The target is an RNA polymerase sigma-70 factor of expansion family 1, from Bacteroides.

Target sequence: MRIRLRESNNEKEFRKLYEEYYAPFCLYAKRFINDMTVCEDLVSDVFVSLWDKRDSIELKKETATAYLKICVRNSCLNHLKHMEYEWNYNEFCQKQSPIYATETDSVYTLNELYDMLYKTLQRLPENYRIVFIKSFFEGKTHAEIAQDMNLSVKSINRYKQKTMELLREELKEYLPVLLLIILQHRL

Starting minibinder: MSERERRKAEILQRRRALLAILDLVEMDIIEKGGDDSPERMALLRRAFENVYETFIEEWEAVQ

Folding the sequences together gives this model.
């Protein structure tokens, strides 16, 4: 990244922020995107944007890190929208109140959540379970799974889609509770 | 595999399991539809954020 040097004070404060926060914000971006190279690119672009907007934002630690966090989050969500996830963010902005109340309680733990998923996977036909595990637990692309299983990418996509349909049907009454468990998890 | 690498693998595996569950929730919200779908999607987004906040904390602790 090439940054134009102007004021000694602003340049010094920006360099401190970059040196201290670039790597942590790359890890923060990994909350959304499981590709560190992409995360590094997105975070670099955000720091460039911070420099360009330095007159509108104080380069002090508290103010700049809050701005950086928002910008990194938004960049990651936009990237996901174009790659794997379609989040209807614009439609959501017109309705800002959550409807759901947390009625079901907190007896459930992450371990119970894992056990429920694991037991359901055990009921699936083996090929469907293998595709799910490789995709979601091992993080492999459809192309990598296709190579591993000696199948076409189109076949892997069909296996994954059918697996998700089967899992959704098996778990559908529990999915709202699973969402609430994850929402309550602070660790 | 070193102890540090083992801990990192465990952190990644837990994250992916939680994300898989959230993908099922997303699919269910889309399939059921309804007027409250945007609100359910907002809760889903918060759940993704919680998963990754936990991931960041665990990942930094292993360093």

All structures and effects of sequence changes described here were predicted by computation, not measured.

## Variant 1: positions 16, 25 and 49

The R16K, V25T, E49R variant was predicted to engage the target less strongly than the starting design, the first incumbent. In the binder's first helix, Arg16 had rested against target Phe136, Phe137 and Gly139, and Val25 against Leu175 and Leu179; binder Glu49 only grazed the target. No reliable pose emerged, but threonine's hydroxyl may have been unwelcome among those leucines.

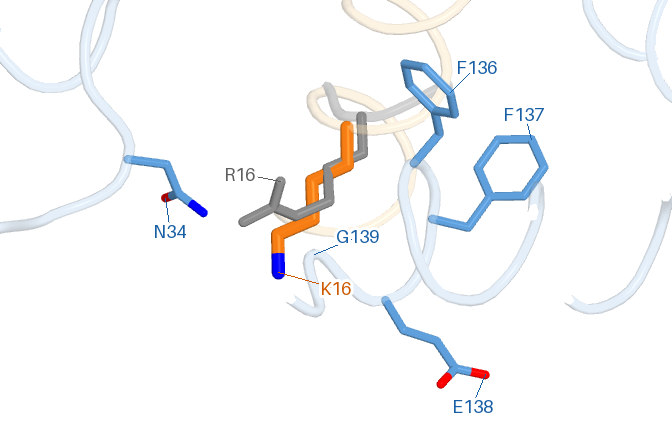
R16K overlaid on the incumbent's pose near target Phe136 and Phe137, with the old side chain gray, the new one orange and target residues blue. The close-ups each come from a single predicted structure, whose polar contacts are dashed; the discussion ignores those that don't recur across predictions.

## Variant 2: positions 24, 28 and 52

Carrying L24A, D28L and Y52F, the binder was expected to bind far less readily, and could not be placed confidently. Its Leu24 had nestled against target Met164, Leu167 and Arg168, while its Asp28 formed a salt bridge with that arginine. Binder Tyr52 had no regular partner, so lost hydrophobic bulk and lost charge pairing were the likelier causes.

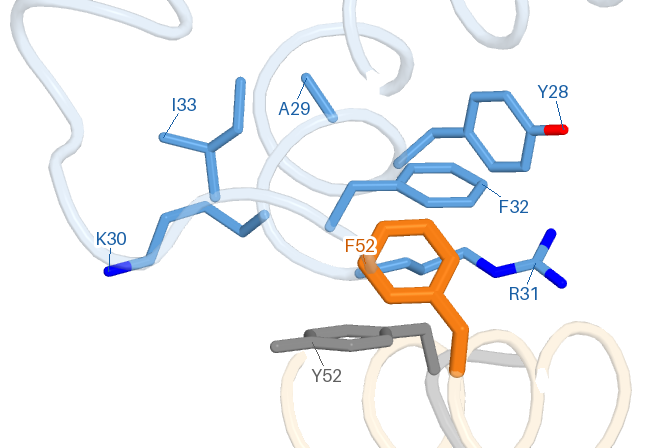
Y52F overlaid on the incumbent's pose, with target Tyr28 through Ile33.

## Variant 3: positions 36, 39 and 52

The D36I, E39I, Y52L variant's affinity was estimated to be far lower than the incumbent's. Of these binder positions, only Glu39 in the second helix had made steady contact, with target Ile99; Asp36 sat in the loop between the helices. The new pose was uncertain, and the old contacts did not explain so large a drop.

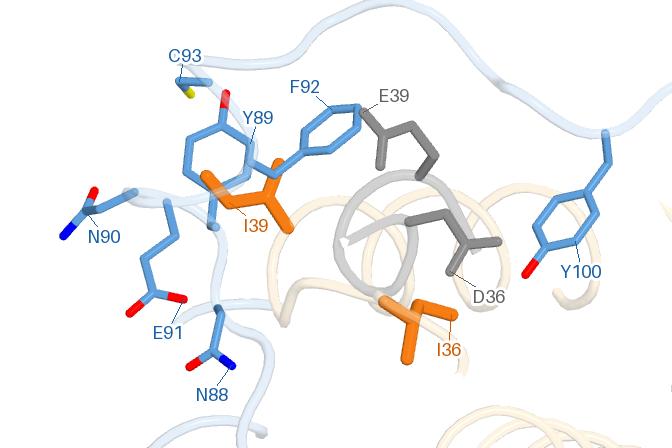
E39I and D36I overlaid on the incumbent's pose, with target Asn88 through Cys93 and Tyr100.

## Variant 4: positions 16, 36 and 54

Benchmarked against the incumbent, the R16W, D36M, T54V variant ranked far lower for predicted binding, with no dependable pose. Binder Thr54 had hydrogen-bonded to the backbone of target Leu187, which valine's side chain cannot do. Tryptophan may also have crowded target Phe136 and Phe137, and the binder's loop again lost a charge. These effects could not be separated.

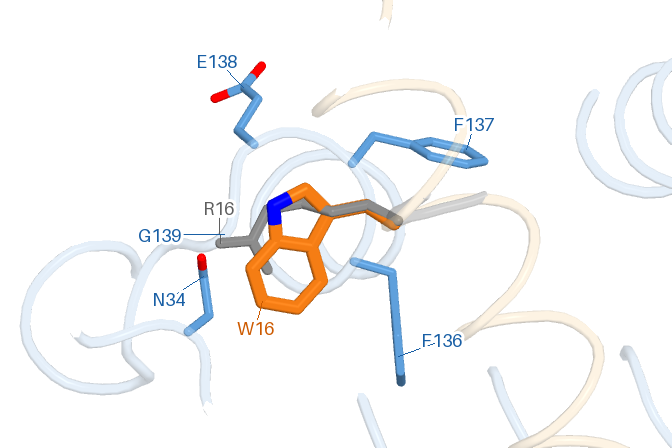
R16W overlaid on the incumbent's pose beside target Phe136 through Gly139.

## Variant 5: positions 38, 40 and 59

The P38V, R40Y, W59F variant engaged the target less strongly than the incumbent in the prediction, and its placement was unclear. Binder Arg40 had leaned on target Tyr100 and hydrogen-bonded to it, an arrangement a rigid ring might not reproduce. Binder Pro38 and Trp59 lacked steady contacts, though swapping them could have affected the second helix itself.

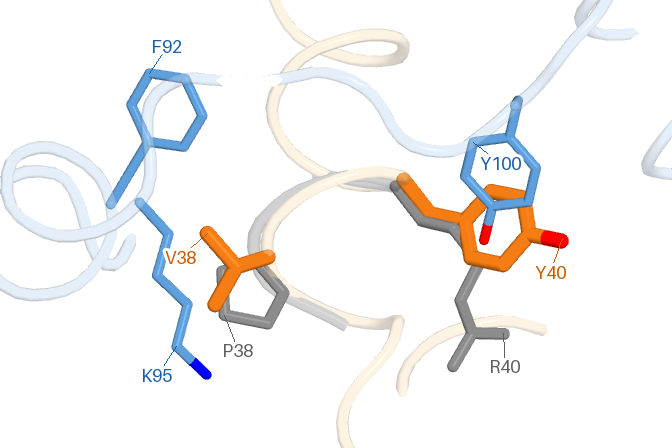
R40Y and P38V overlaid on the incumbent's pose, with target Phe92, Lys95 and Tyr100.

## Variant 6: positions 23, 24 and 53

With D23E, L24E and E53R, the binder was predicted to bind much less readily. Its Asp23 and Glu53 had only brushed the target, whereas its Leu24 lay against target Met164 and Leu167. No trustworthy pose was available, but burying a carboxylate is costly, making L24E the leading suspect.

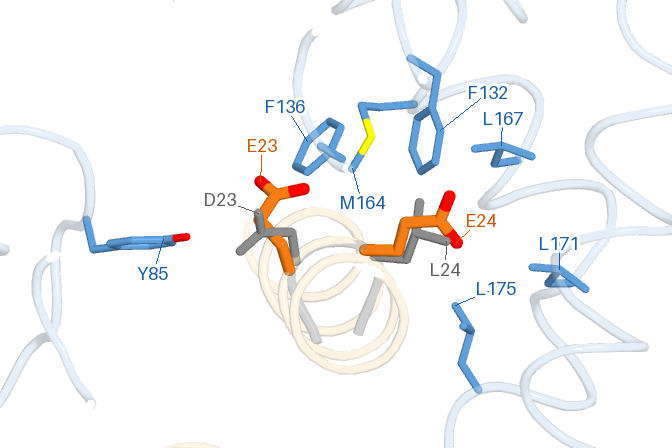
L24E and D23E overlaid on the incumbent's pose, with target Phe136, Met164 and Leu167.

## Variant 7: positions 16, 39 and 52

The estimated affinity of the R16K, E39A, Y52R variant was close to that of the incumbent, which stayed. In a shifted pose, binder Lys16 still lay against target Phe136 and Phe137 and hydrogen-bonded to the latter's backbone. Binder Ala39 met target Tyr85 instead of Ile99, and position 52 remained unengaged. Lysine, also long and positive, seemed an adequate stand-in for arginine here.

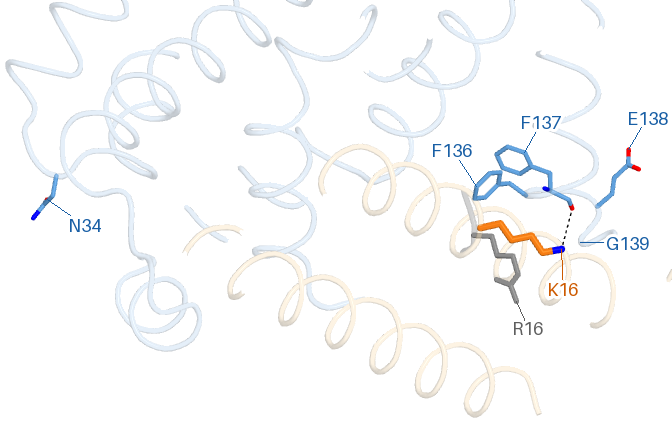
R16K beside target Phe136 through Gly139.

## Variant 8: positions 36, 39 and 52

Set against the incumbent, the D36H, E39Q, Y52F variant ranked about equally for predicted binding and was not kept. The pose moved, and none of the new side chains touched the target consistently. The contact between binder Glu39 and target Ile99 thus looked dispensable, and Y52F an unlikely cause of variant 2's drop.

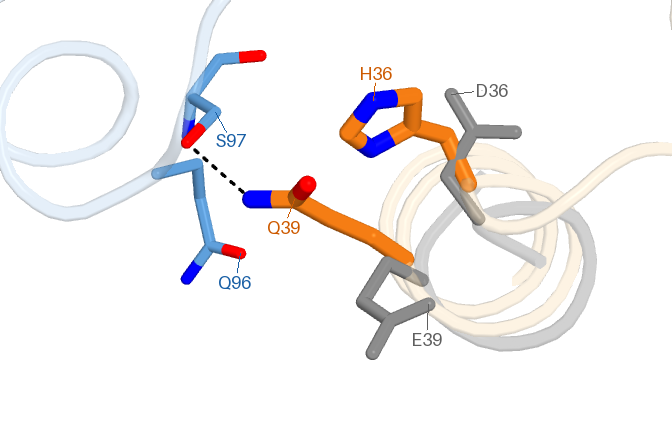
E39Q and D36H with target Gln96 and Ser97, the old binder overlaid on the new pose.

## Variant 9: positions 18, 21 and 26

The L18I, I21V, E26V variant was modelled as engaging the target less strongly than the incumbent, without a settled pose. Binder Leu18 had touched target Leu110 and Ile182, and binder Ile21 had reached among target Leu113, Leu117, Leu178 and Ile182; position 26 had no steady partner. Even moving a branch or trimming a carbon may have loosened this hydrophobic fit.

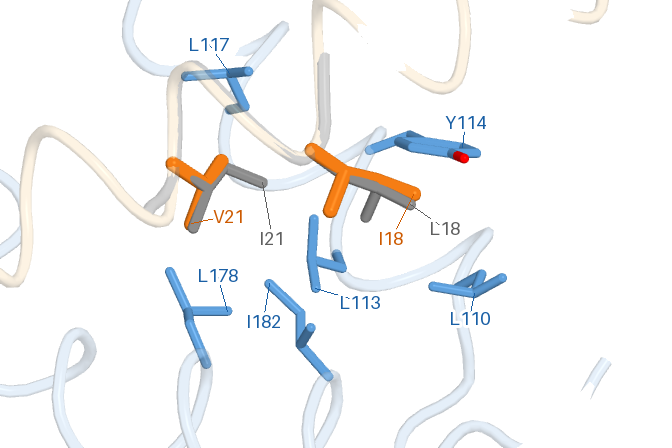
I21V and L18I overlaid on the incumbent's pose, with target Leu110, Leu113, Leu117, Leu178 and Ile182.

## Variant 10: positions 18, 28 and 38

Given L18A, D28W and P38V, the binder was expected to bind far less readily, and no convincing pose formed. Alanine removed most of the side chain that had met target Leu110 and Ile182, while tryptophan could not preserve the salt bridge to target Arg168. Either could account for the decline, and losing binder Pro38 may have contributed indirectly.

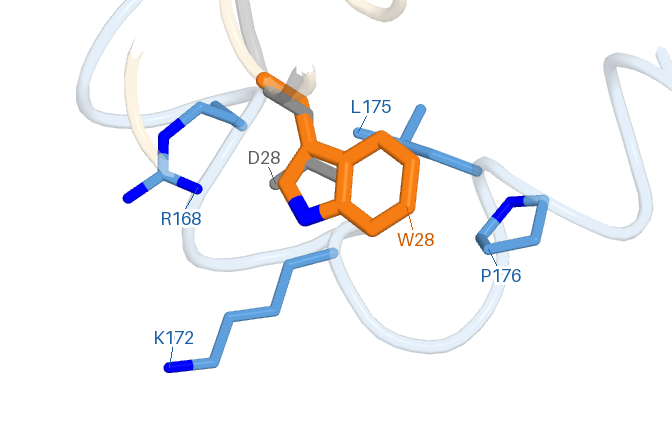
D28W overlaid on the incumbent's pose near target Arg168, Lys172 and Leu175.

## Variant 11: positions 40, 43 and 46

The R40W, L43V, R46L variant's computed affinity was lower than the incumbent's, and its pose was unresolved. Binder Leu43 had contacted target Tyr100 and Leu183, which a shorter valine might struggle to span. The swaps also removed the arginine that hydrogen-bonded to Tyr100, as in variant 5. Binder Arg46 had only skimmed target Leu183.

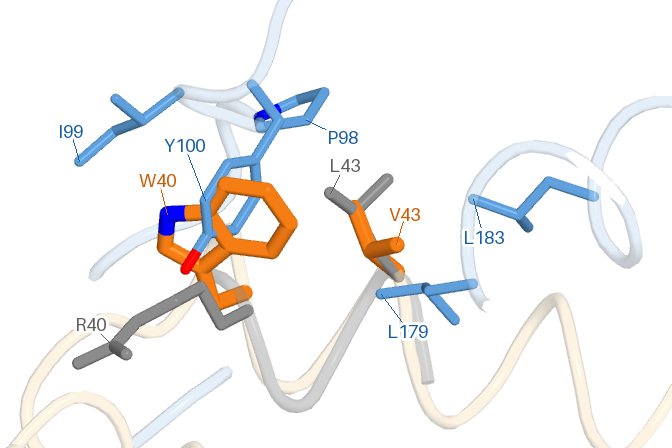
L43V and R40W overlaid on the incumbent's pose, with target Tyr100, Leu179 and Leu183.

## Variant 12: positions 14, 20 and 31

Compared with the incumbent, the R14H, A20L, E31K variant ranked far higher for predicted binding and replaced it. Binder Ala20 had touched target Phe132 and Phe136; leucine kept those contacts and extended to Leu117 and Met164, apparently filling spare hydrophobic space.

As the pose shifted, binder position 14 traded target Tyr114 for Leu110. Binder Lys31 still lay against target Arg168, now bringing like charges together. Elsewhere, binder Arg16 lost target Gly139, and binder Ala17 lost target Phe137. A20L offered the most plausible explanation for the gain, but it was never tested alone, and all three swaps went forward.

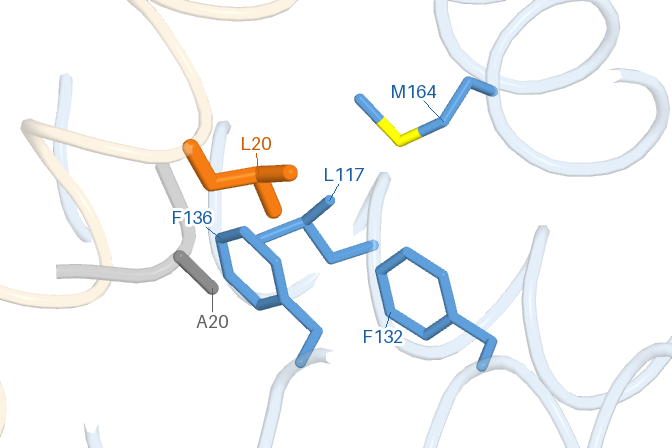
A20L among target Leu117, Phe132, Phe136 and Met164.

## Variant 13: positions 16, 51 and 60

The R16K, V51A, E60D variant was predicted to engage the target far less strongly than the new incumbent, and could not be positioned reliably. In that incumbent, binder Glu60 lay against target Phe32 and formed a salt bridge with Arg73, which the shorter aspartate might not reach. Binder Val51 had hardly touched target Ile182. Binder Arg16 had contacted target Trp87 and Phe137, though lysine's tolerance in variant 7 made R16K a weaker suspect.

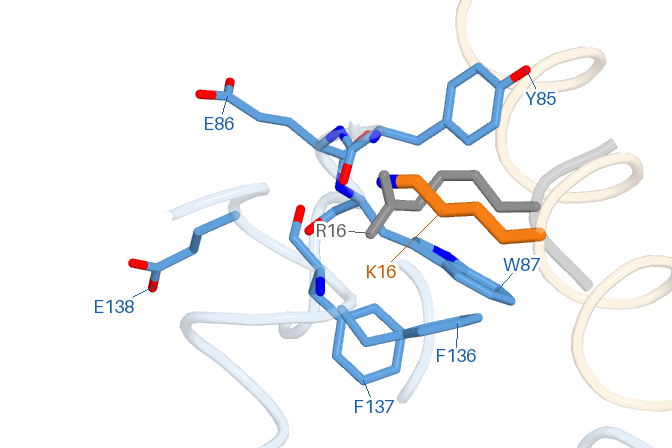
R16K overlaid on the incumbent's pose near target Trp87, Phe136 and Phe137.

## Variant 14: positions 13, 16 and 17

With Q13L, R16K and A17V added, the binder was predicted to bind more readily and became the incumbent. The pose shifted again. Where binder Gln13 had met target Trp87, leucine lay against Tyr114 and Phe137. Binder Val17 kept alanine's contact with target Tyr114 and added Leu113 and Phe136.

Binder Lys16 rested on target Phe136, giving up arginine's contacts with Trp87 and Phe137, including a hydrogen bond to the Phe137 backbone. Extra nonpolar surface against the target's aromatic rings probably helped, though no single swap could be credited.

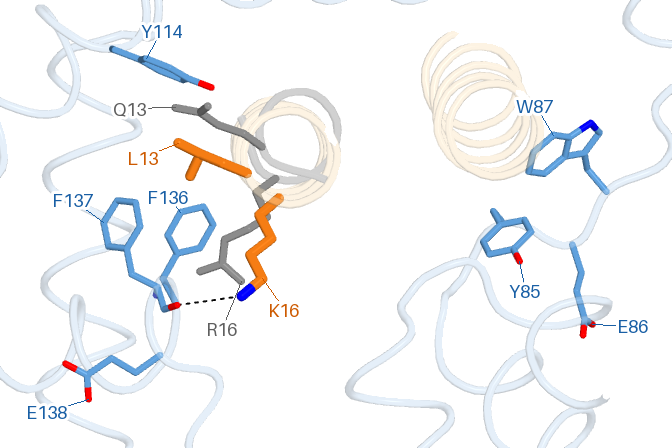
R16K and Q13L with target Trp87, Tyr114, Phe136 and Phe137.

## Variant 15: positions 15, 20 and 49

The R15Q, L20I, E49V variant's affinity was estimated to be lower than the incumbent's. Binder positions 15 and 49 made no lasting contact before or after. In a shifted pose, binder Ile20 retained target Leu117, Phe132 and Phe136 but lost Met164, suggesting that isoleucine, branching nearer the backbone, filled the space less well than leucine.

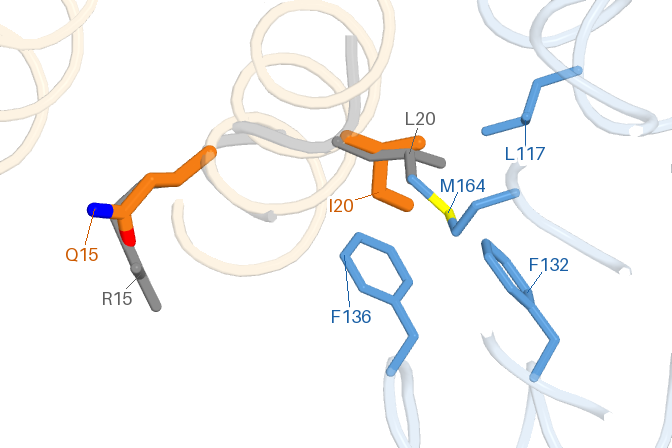
L20I and R15Q with target Leu117, Phe132, Phe136 and Met164, the old binder overlaid on the new pose.

## What this target wants

The best design was variant 14, carrying Q13L, R14H, R16K, A17V, A20L and E31K. It ranked far above the start for predicted binding, with a confidently modelled interface.

Final sequence: MSERERRKAEILLHRKVLLLILDLVEMDIIKKGGDDSPERMALLRRAFENVYETFIEEWEAVQ

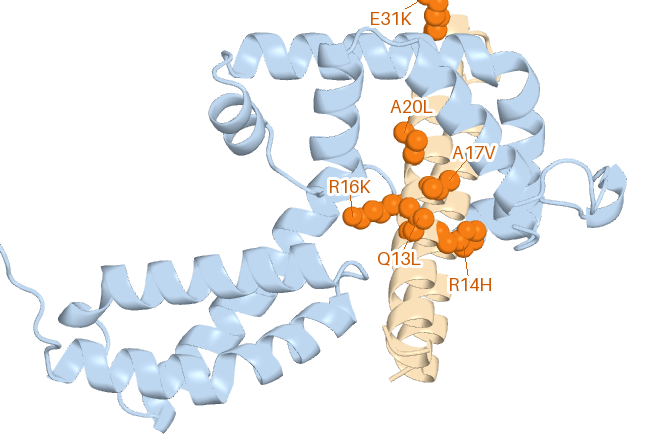
The whole final complex, with the target pale blue, the binder pale orange and side chains that differ from the start as orange spheres.

The predictions favor a continuous hydrophobic face on the binder's first helix. Leu13 and Val17 on that face cover the target's aromatic patch of Tyr114, Phe136 and Phe137, and binder Leu20 reaches target Leu117, Phe132 and Met164. Binder Leu18, Ile21, Leu24 and Val25 continue the stripe. Beside it, an acidic binder Asp28 pairs with target Arg168; binder Lys31 came with a winning group, but nothing showed that its positive charge helped.

On the second helix, binder Leu43, Arg46 and Ala47 gather around target Leu183, whose backbone takes a hydrogen bond from binder Asn50.

Because swaps always came in groups, the cautions are inferences. The predictions argue against shrinking binder positions 18, 21, 24 or 43, putting polar groups at 24 or 25, replacing Leu20 with isoleucine, or trading Asp28 for a hydrophobic residue. Nor was hydrophobicity useful everywhere, since both variants with a nonpolar residue at loop position 36 fared far worse. They favor added bulk where a small side chain already faces the target's nonpolar surface with room to spare.